# An antibody Fv against a Streptomyces brevispora tetratricopeptide repeat protein

The binder covers a helical face of this tetratricopeptide repeat protein, where arginines and acidic side chains lie beside a hydrophobic patch of leucines, alanines and a tryptophan. All structures and binding outcomes here are computed predictions, with no assay behind them.

Target sequence: MRPQDEGTADVPRARALLERHRGRSLRGLGRFEESRDRLGAALRYFRANGDTYNTARTLTDLAETWLDASDTAAARPLIEAAITTLSGQGAEYHVAHLRGMRERCLAEERGTG

Starting Fv: VH: EVKLHQSGAELVNPGASVKISCKAPGYTSSDDPFEWVKQRPGHGLEWIGEIDPEYDITNYNEKFKDKATFTADTSSNTAYMQLSSLTSDDSAVYYCAKISFRYWGQGTTVTVSS VL: DIELTQSPSSMYASLGERVTITCKASQDVYLLLNWFQQKPGKSPKTLIYHATSLKDGVPSRFSGSGSGQDYSLIISSLEFEDMGIYYCLQQYGITMTFGGGTKLELK

Predicted complex (target, then binder):
């Protein structure tokens, strides 16, 4: 077995995508804490690779784990961060999705309050 | 409770190397990284780095990239950390952890004699 | 690297007191922050993961809160066994970093 490169991450793109896929699947199963573990790993790998687009997409996935658990306080700051980044990149479809998630947060907060 | 088992204490000469093992129970997932942490006496915790044994991917804290080398044996669910060119600053307790630090080893004390 | 600053570095508190320990990150860590307790001579023990999720088996008097750069660990009513050193850890950066620790002593 050959050791990895000294002092730097050597993370293939496929690994980052796999972790995000696993995170999305775990969220679908309601296993939110495990989902956030996988999505956190994906964030580290995409960020290490300088992939700001997929970093923001993965923040969206992370926010969905909180929203699906009805924790709007945790979800809201992640939604806002993702909107800021993806708007700066012209990702209109994904920004529209995030705005829908923001509206869900507001609706749930009104229902509780 | 899940416990990681680390190899025993080491007393070594300056300039030598040591290799610490960390074994996870067979029922734990092999696709989670092993994490390595240093704690000098009277000091806080420092992350050394991690190894994902399934993909053979390592990620080192730059502070430790010339000090630590990680390897793993997936068949025995065991990770290893080798520390090289030891000095008195390397005298510490070394921990391993898994599953985003939810589970920790008992620690391995390394003492570099003067 | 993302720096974590814990406050206070040490404190005295009485049994039954509400204790708050803070961890400030040098940039957003997006709730990817854990809290640990360490007793003398022992391994760290995870209390909270993902900023707010209580690990199974940890007493409910422990809770976590925060977002962005600002996170807190709260002990609602201090018990004798809660003495020790508390650390935060961020897992957003490629280099994970611990806070400097908060020593909690009984008054």
């Amino acid at each position: 077995m050959r050791p990895q490169d000294e002092g730097t991450a050597d993370v293939p793109r496929a690994r980052a995508l796999l972790e995000r896929h696993r995170g999305r699947s775990l969220r679908g199963l309601g296993r939110f804490e495990e989902s956030r573990d996988r999505l956190g790993a994906a964030l580290r790998y995409f960020r290490a690779n300088g992939d700001t687009y997929n970093t923001a997409r993965t923040l969206t996935d992370l926010a969905e784990t909180w929203l699906d658990a009805s924790d709007t306080a945790a979800a809201r700051p992640l939604i806002e961060a993702a909107i800021t980044t993806l708007s700066g990149q012209g990702a209109e479809y994904h920004v529209a999705h995030l705005r829908g998630m923001r509206e869900r947060c507001l609706a749930e907060e009104r229902g509780t309050g | 409770e899940v416990k990681l088992h680390q190899s025993g204490a080491e007393l070594v000469n300056p300039g030598a190397s040591v290799k610490i093992s960390c074994k996870a129970p067979g029922y734990t997932s092999s696709d989670d990284p092993f994490e390595w942490v240093k704690q000098r006496p009277g000091h806080g915790l420092e992350w050394i780095g991690e190894i994902d044994p399934e993909y053979d991917i390592t990620n080192y804290n730059e502070k430790f990239k010339d000090k630590a080398t990680f390897t793993a044996d997936t068949s025995s669910n065991t990770a290893y950390m080798q520390l090289s060119s030891l000095t008195s600053d390397d005298s510490a307790v070394y921990y391993c952890a898994k599953i985003s630090f939810r589970y920790w080893g008992q620690g391995t004390t390394v003492t570099v004699s003067s | 690297d993302i720096e974590l600053t814990q406050s206070p570095s040490s404190m005295y508190a009485s049994l039954g007191e509400r204790v708050t320990i803070t961890c400030k990150a040098s940039q957003d860590v997006y709730l990817l922050l854990n809290w640990f307790q360490q007793k003398p001579g022992k391994s760290p023990k995870t209390l909270i993961y993902h900023a707010t999720s209580l690990k199974d088996g940890v007493p409910s008097r422990f809770s976590g809160s925060g977002s962005g750069q600002d996170y807190s660990l709260i002990i609602s009513s201090l018990e004798f066994e809660d003495m020790g050193i508390y650390y935060c850890l961020q897992q957003y950066g490629i280099t994970m970093t611990f806070g400097g620790g908060t020593k909690l002593e009984l008054k």

Binder residues are marked HC (heavy chain) or LC (light chain), and unmarked residues belong to the target. Numbering runs sequentially along each chain. Each candidate is built on the baseline, the best design so far, and compared with it.

## HC D31F/D56G

Were the binder to take on HC D31F/D56G, the predicted result would be essentially no change in binding. In CDR-H1, HC 31 trades salt bridges with R22 and R38 for packing on R22 and a backbone hydrogen bond to R38, perhaps an even exchange. Neither HC D56 nor its replacement has a steady contact. The baseline stays.

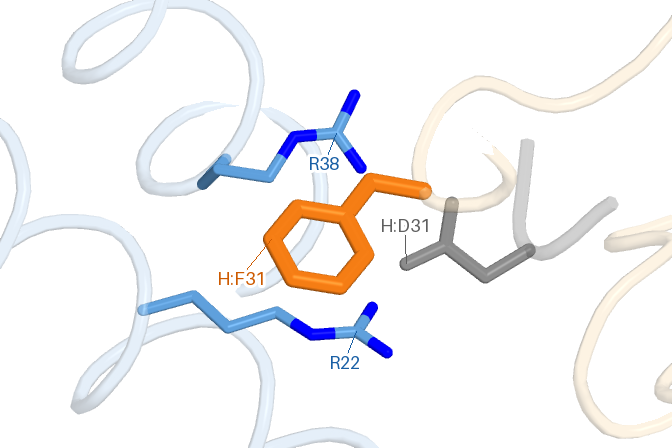
HC D31F beside target R22 and R38, with the old side chain gray, the new one orange and the target's residues blue. These views use one predicted model apiece and draw its polar contacts as dashes; the description keeps to bonds found in a majority of the models.

## HC E54D/LC L31K

HC E54D/LC L31K, compared with the baseline, is predicted to reduce affinity sharply. LC K31 keeps the leucine's packing on W66 and A74 and adds a salt bridge with D71, while HC 54 loses its faint touch on R22. Placing a charge against the hydrophobic patch may cost more than the bridge returns, though either substitution could be responsible. Both are dropped.

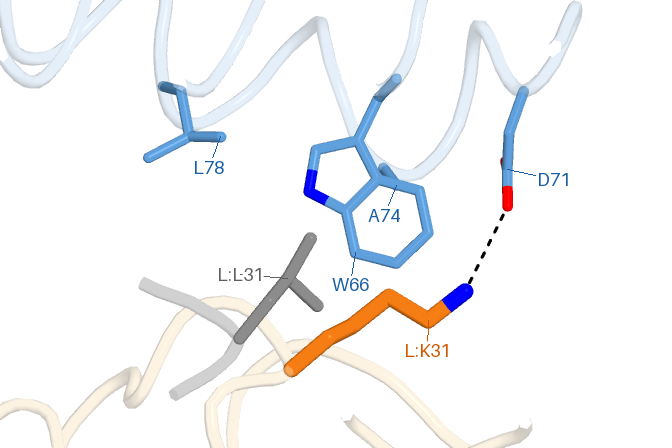
LC L31K near target W66, D71, A74 and L78.

## HC T58S/LC Y30V

With HC T58S/LC Y30V in place, the binder is predicted to outperform the baseline. In CDR-L1, LC V30 still packs on L59 and L78 but no longer on A81, and HC 58 gives up marginal contact with T8 and A9. These losses do not explain the gain, and neither substitution can be credited alone. The pair enters the baseline.

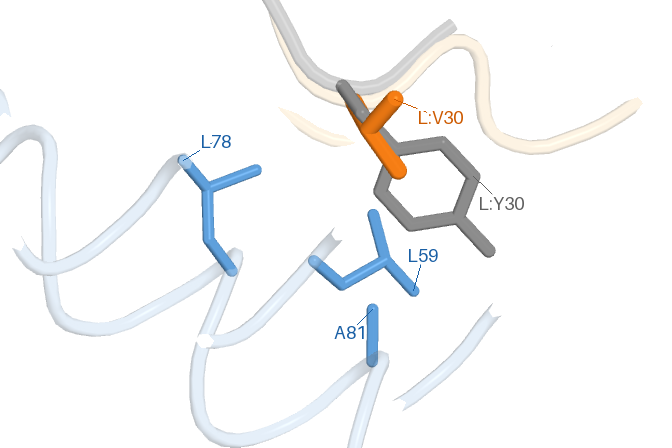
LC Y30V near target L59, L78 and A81.

## LC H50L/Y92W

The LC H50L/Y92W variant's modelled grip is far looser than before. LC H50 had packed on E33, R36 and W66 and hydrogen-bonded to D37, while LC Y92 had engaged L43 and R47. The candidate has no reliable placement on the target, so its contacts are unknown. Leucine cannot supply that hydrogen bond, and tryptophan may be too bulky. Neither is kept.

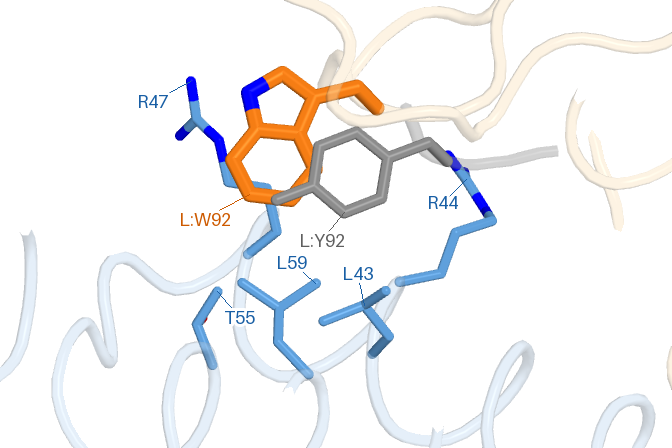
LC Y92W with target L43, R44, R47, T55 and L59.

## LC Y92V

Were the binder to adopt LC Y92V, binding would be expected to improve. Valine gives up packing on L43 but keeps both the packing and the backbone hydrogen bond at R47. Backbone hydrogen bonding to R44 shifts from LC Q91 to LC G93 and LC I94, and the latter now packs on Y45. The smaller side chain plausibly lets CDR-L3 settle more favorably. It joins the baseline.

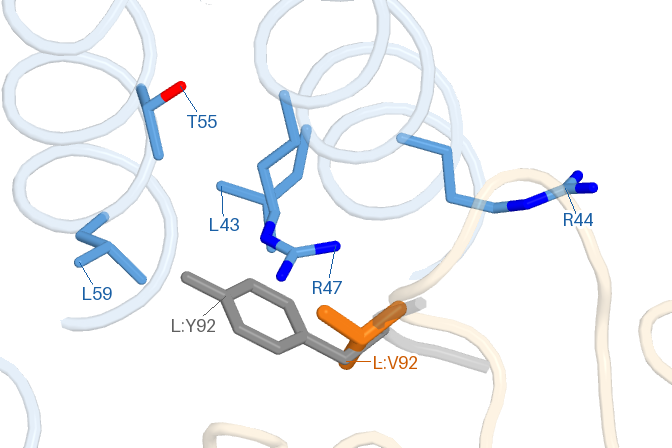
LC Y92V with target L43, R44, R47, T55 and L59.

## LC T52H/G93W

LC T52H/G93W is predicted to lower affinity relative to the baseline. LC H52 turns marginal contacts into packing on W66 and a hydrogen bond to D71. LC W93 packs on R47 but lacks the glycine's backbone bond to R44, and LC Q27 and LC V92 each lose a contact with R47. The indole may be displacing its neighbors. The pair is set aside.

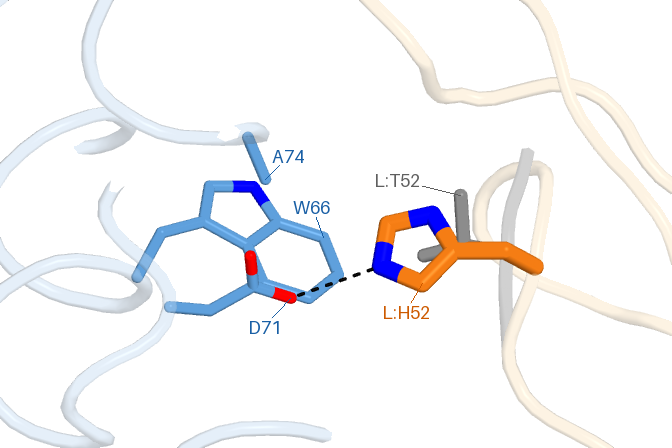
LC T52H near target W66, D71 and A74.

## HC R102G

With HC R102G, the binder falls far below the baseline in predicted binding. Glycine removes the CDR-H3 salt bridge with D37, and no dependable bound arrangement emerges. The bridge appears to be an anchor, although glycine could also loosen the loop. The arginine stays.

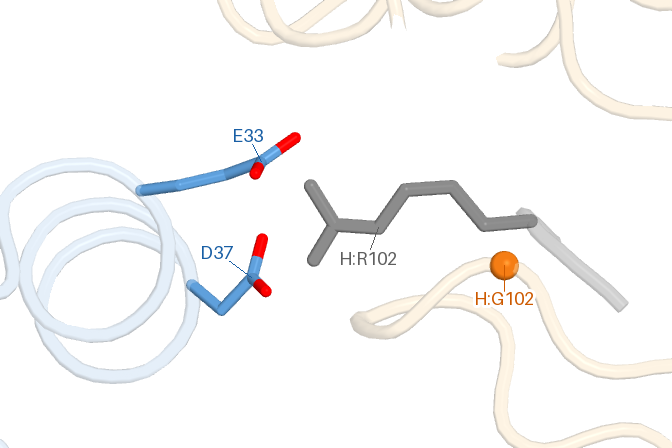
HC R102G near target E33 and D37.

## HC S100A/LC L31M

The computed grip of HC S100A/LC L31M is looser than the baseline's. Without a hydroxyl, HC A100 cannot make the serine's hydrogen bond to D37 and only grazes it. LC M31 keeps A74 and L78 but loses W66. Either loss could account for the decline, and neither substitution is kept.

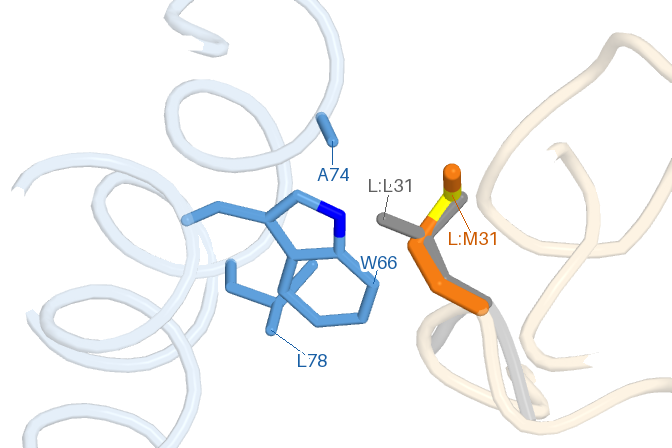
LC L31M near target W66, A74 and L78.

## HC D32S/R102Q

Were the binder to carry HC D32S/R102Q, a large loss of binding would be expected. HC 32 only brushes R38 before and after, whereas neutral HC Q102 loses the D37 salt bridge and finds no steady partner. Together with HC R102G, this suggests that the positive charge matters. The baseline holds.

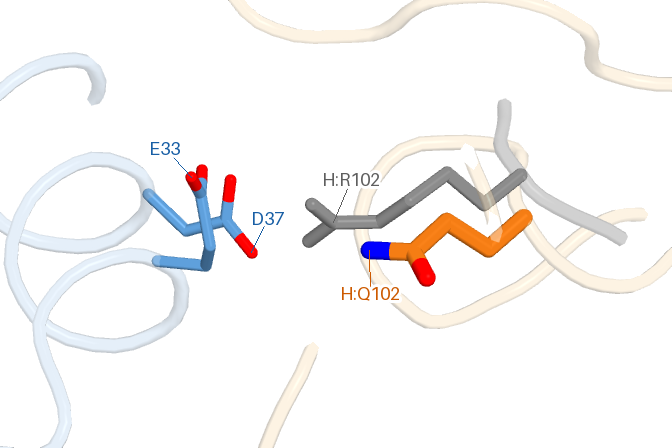
HC R102Q near target E33 and D37.

## HC D31Y

HC D31Y is predicted to preserve roughly the baseline's affinity. The aspartate's salt bridge and backbone hydrogen bond with R38 disappear, and the tyrosine has no lasting contact. New contacts between HC Y55 and E19 may compensate, or the bridge may simply be worth little. The baseline is unchanged.

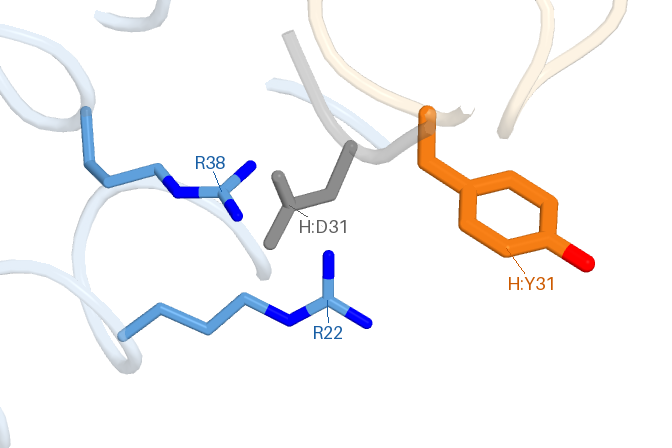
HC D31Y near target R22 and R38.

## HC S100R/LC I94L

With HC S100R/LC I94L in place, the binder about matches the baseline in predicted binding. HC R100 exchanges the D37 hydrogen bond for packing there and a salt bridge with E19, but approaches the like charges of R15 and R38. LC L94 retains R44 and A48 and loses Y45. Gains and costs may cancel, and the pair is not carried forward.

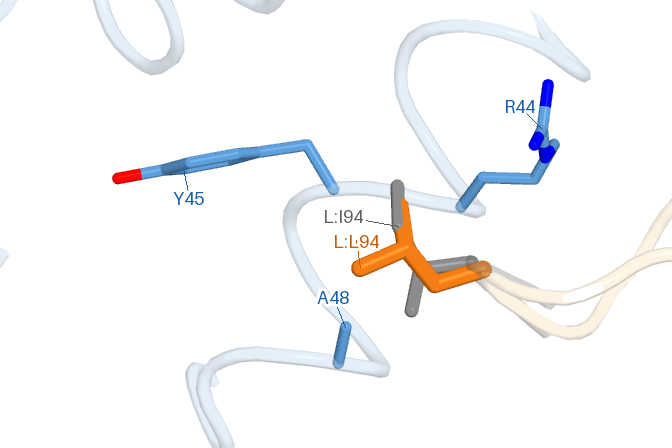
LC I94L near target R44, Y45 and A48.

## HC S100D/LC M96F

The HC S100D/LC M96F variant's predicted grip is much looser than before. HC D100 puts a carboxylate against D37, where serine offered a hydrogen bond. LC F96 packs on R44 as methionine did. Charge repulsion is the likelier cause, though the rigid ring may contribute. Both are discarded.

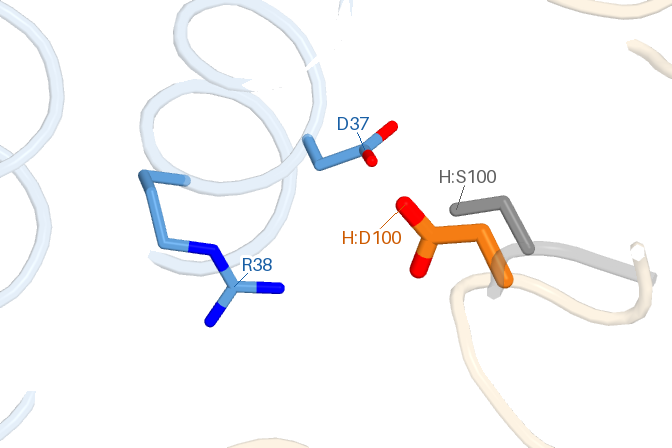
HC S100D near target D37 and R38.

## LC L32A

Were the binder to take on LC L32A, the computed result would be a steep loss of binding. The leucine packs on L62, whereas alanine makes no stable contact and probably leaves a gap in the hydrophobic patch. Salt bridges gained by HC D31 and HC D32 do not make up for it. The leucine stays.

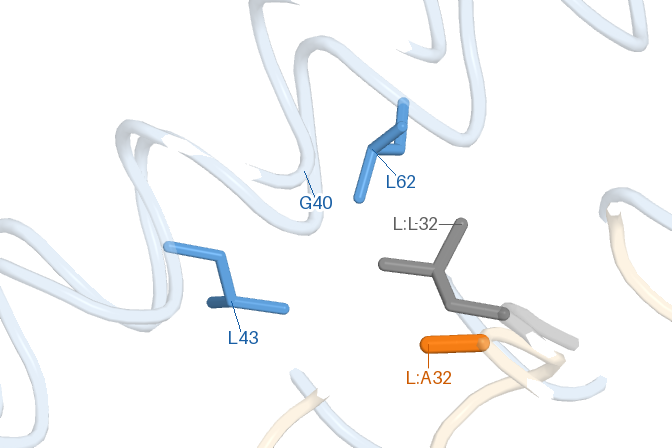
LC L32A near target G40, L43 and L62.

## HC D31L/LC G93Y

HC D31L/LC G93Y, set against the baseline, is predicted to reduce affinity. HC L31 loses the aspartate's hold on R38. LC Y93 keeps the backbone bond to R44 and packs on R47, but LC Q27 and LC V92 lose contacts there, as they do with LC W93. Since HC 31 tolerates other replacements, crowding around R47 seems the better explanation. Neither is kept.

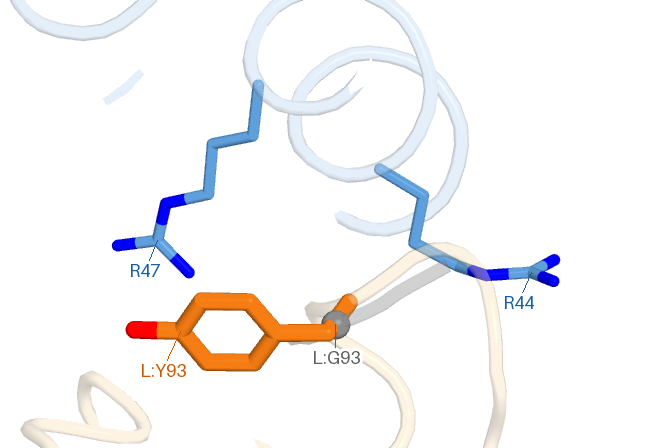
LC G93Y near target R44 and R47.

## HC D31Y/LC V30Y

With HC D31Y/LC V30Y, the binder is expected to outperform the baseline. The restored LC Y30 packs on L43 as well as L59 and L78, perhaps using room freed by LC Y92V. HC Y31 now packs on R22 and R38 and keeps the backbone bond to R38, while HC D32 takes over the salt bridge. HC D31Y alone made little difference, so the gain seems to need LC Y30, by itself or in combination. Both enter the baseline.

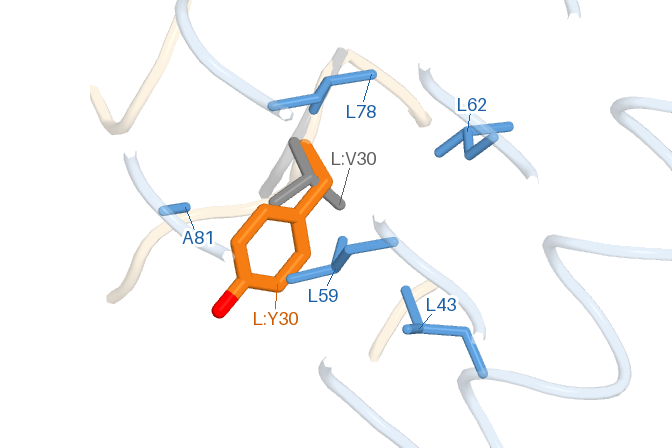
LC V30Y with target L43, L59, L62, L78 and A81.

## LC H50D

The LC H50D variant's modelled grip is far looser than the baseline's. Aspartate forms a salt bridge with R36 and still packs on W66, but loses the histidine's packing on E33 and hydrogen bond to D37. Those two acids probably disfavor another carboxylate nearby. The histidine stays.

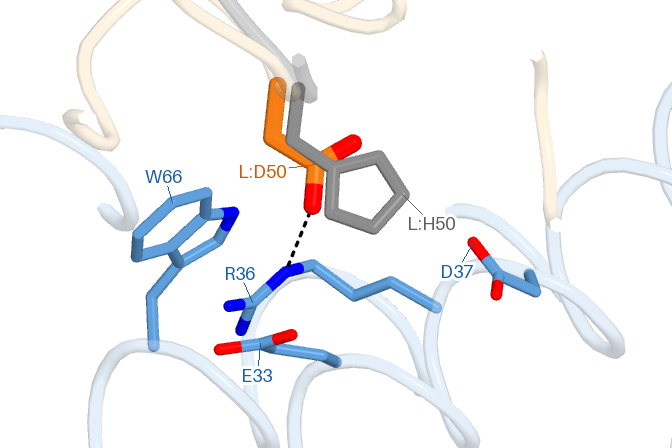
LC H50D near target E33, R36, D37 and W66.

## The resulting design

The overall best is the HC D31Y/LC V30Y candidate, which differs from the start by HC D31Y/T58S and LC Y92V. Its interface is modelled with confidence, and it is predicted to bind far better than the starting Fv.

Final Fv: VH: EVKLHQSGAELVNPGASVKISCKAPGYTSSYDPFEWVKQRPGHGLEWIGEIDPEYDISNYNEKFKDKATFTADTSSNTAYMQLSSLTSDDSAVYYCAKISFRYWGQGTTVTVSS VL: DIELTQSPSSMYASLGERVTITCKASQDVYLLLNWFQQKPGKSPKTLIYHATSLKDGVPSRFSGSGSGQDYSLIISSLEFEDMGIYYCLQQVGITMTFGGGTKLELK

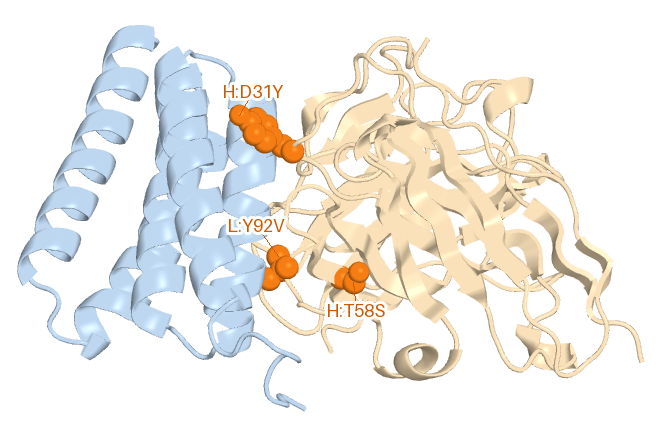
The whole final complex, with the target pale blue, the binder pale orange and side chains that differ from the start as orange spheres.

## What the target wants

Around D37, the predictions favor a positive charge at HC R102 and hydrogen-bonding side chains at LC H50 and HC S100, though arginine is tolerated at HC 100 alongside LC I94L. On the patch formed by L43, L59, L62, A74 and L78, they favor leucines at LC 31 and LC 32, with tyrosine at LC 30 in the final context.

Along R44 and R47, they favor a compact CDR-L3, with LC V92 and LC G93 beside the backbone bonds to R44. HC E50, HC D52 and HC E54 pair with R44, R15 and R22, though their individual worth is not isolated, and HC 31 accepts an acid or an aromatic ring.

The predictions argue against acids near D37, shortening LC L32 and large rings at LC 93. A new salt bridge is not enough by itself, since several candidates gain one and still lose predicted affinity.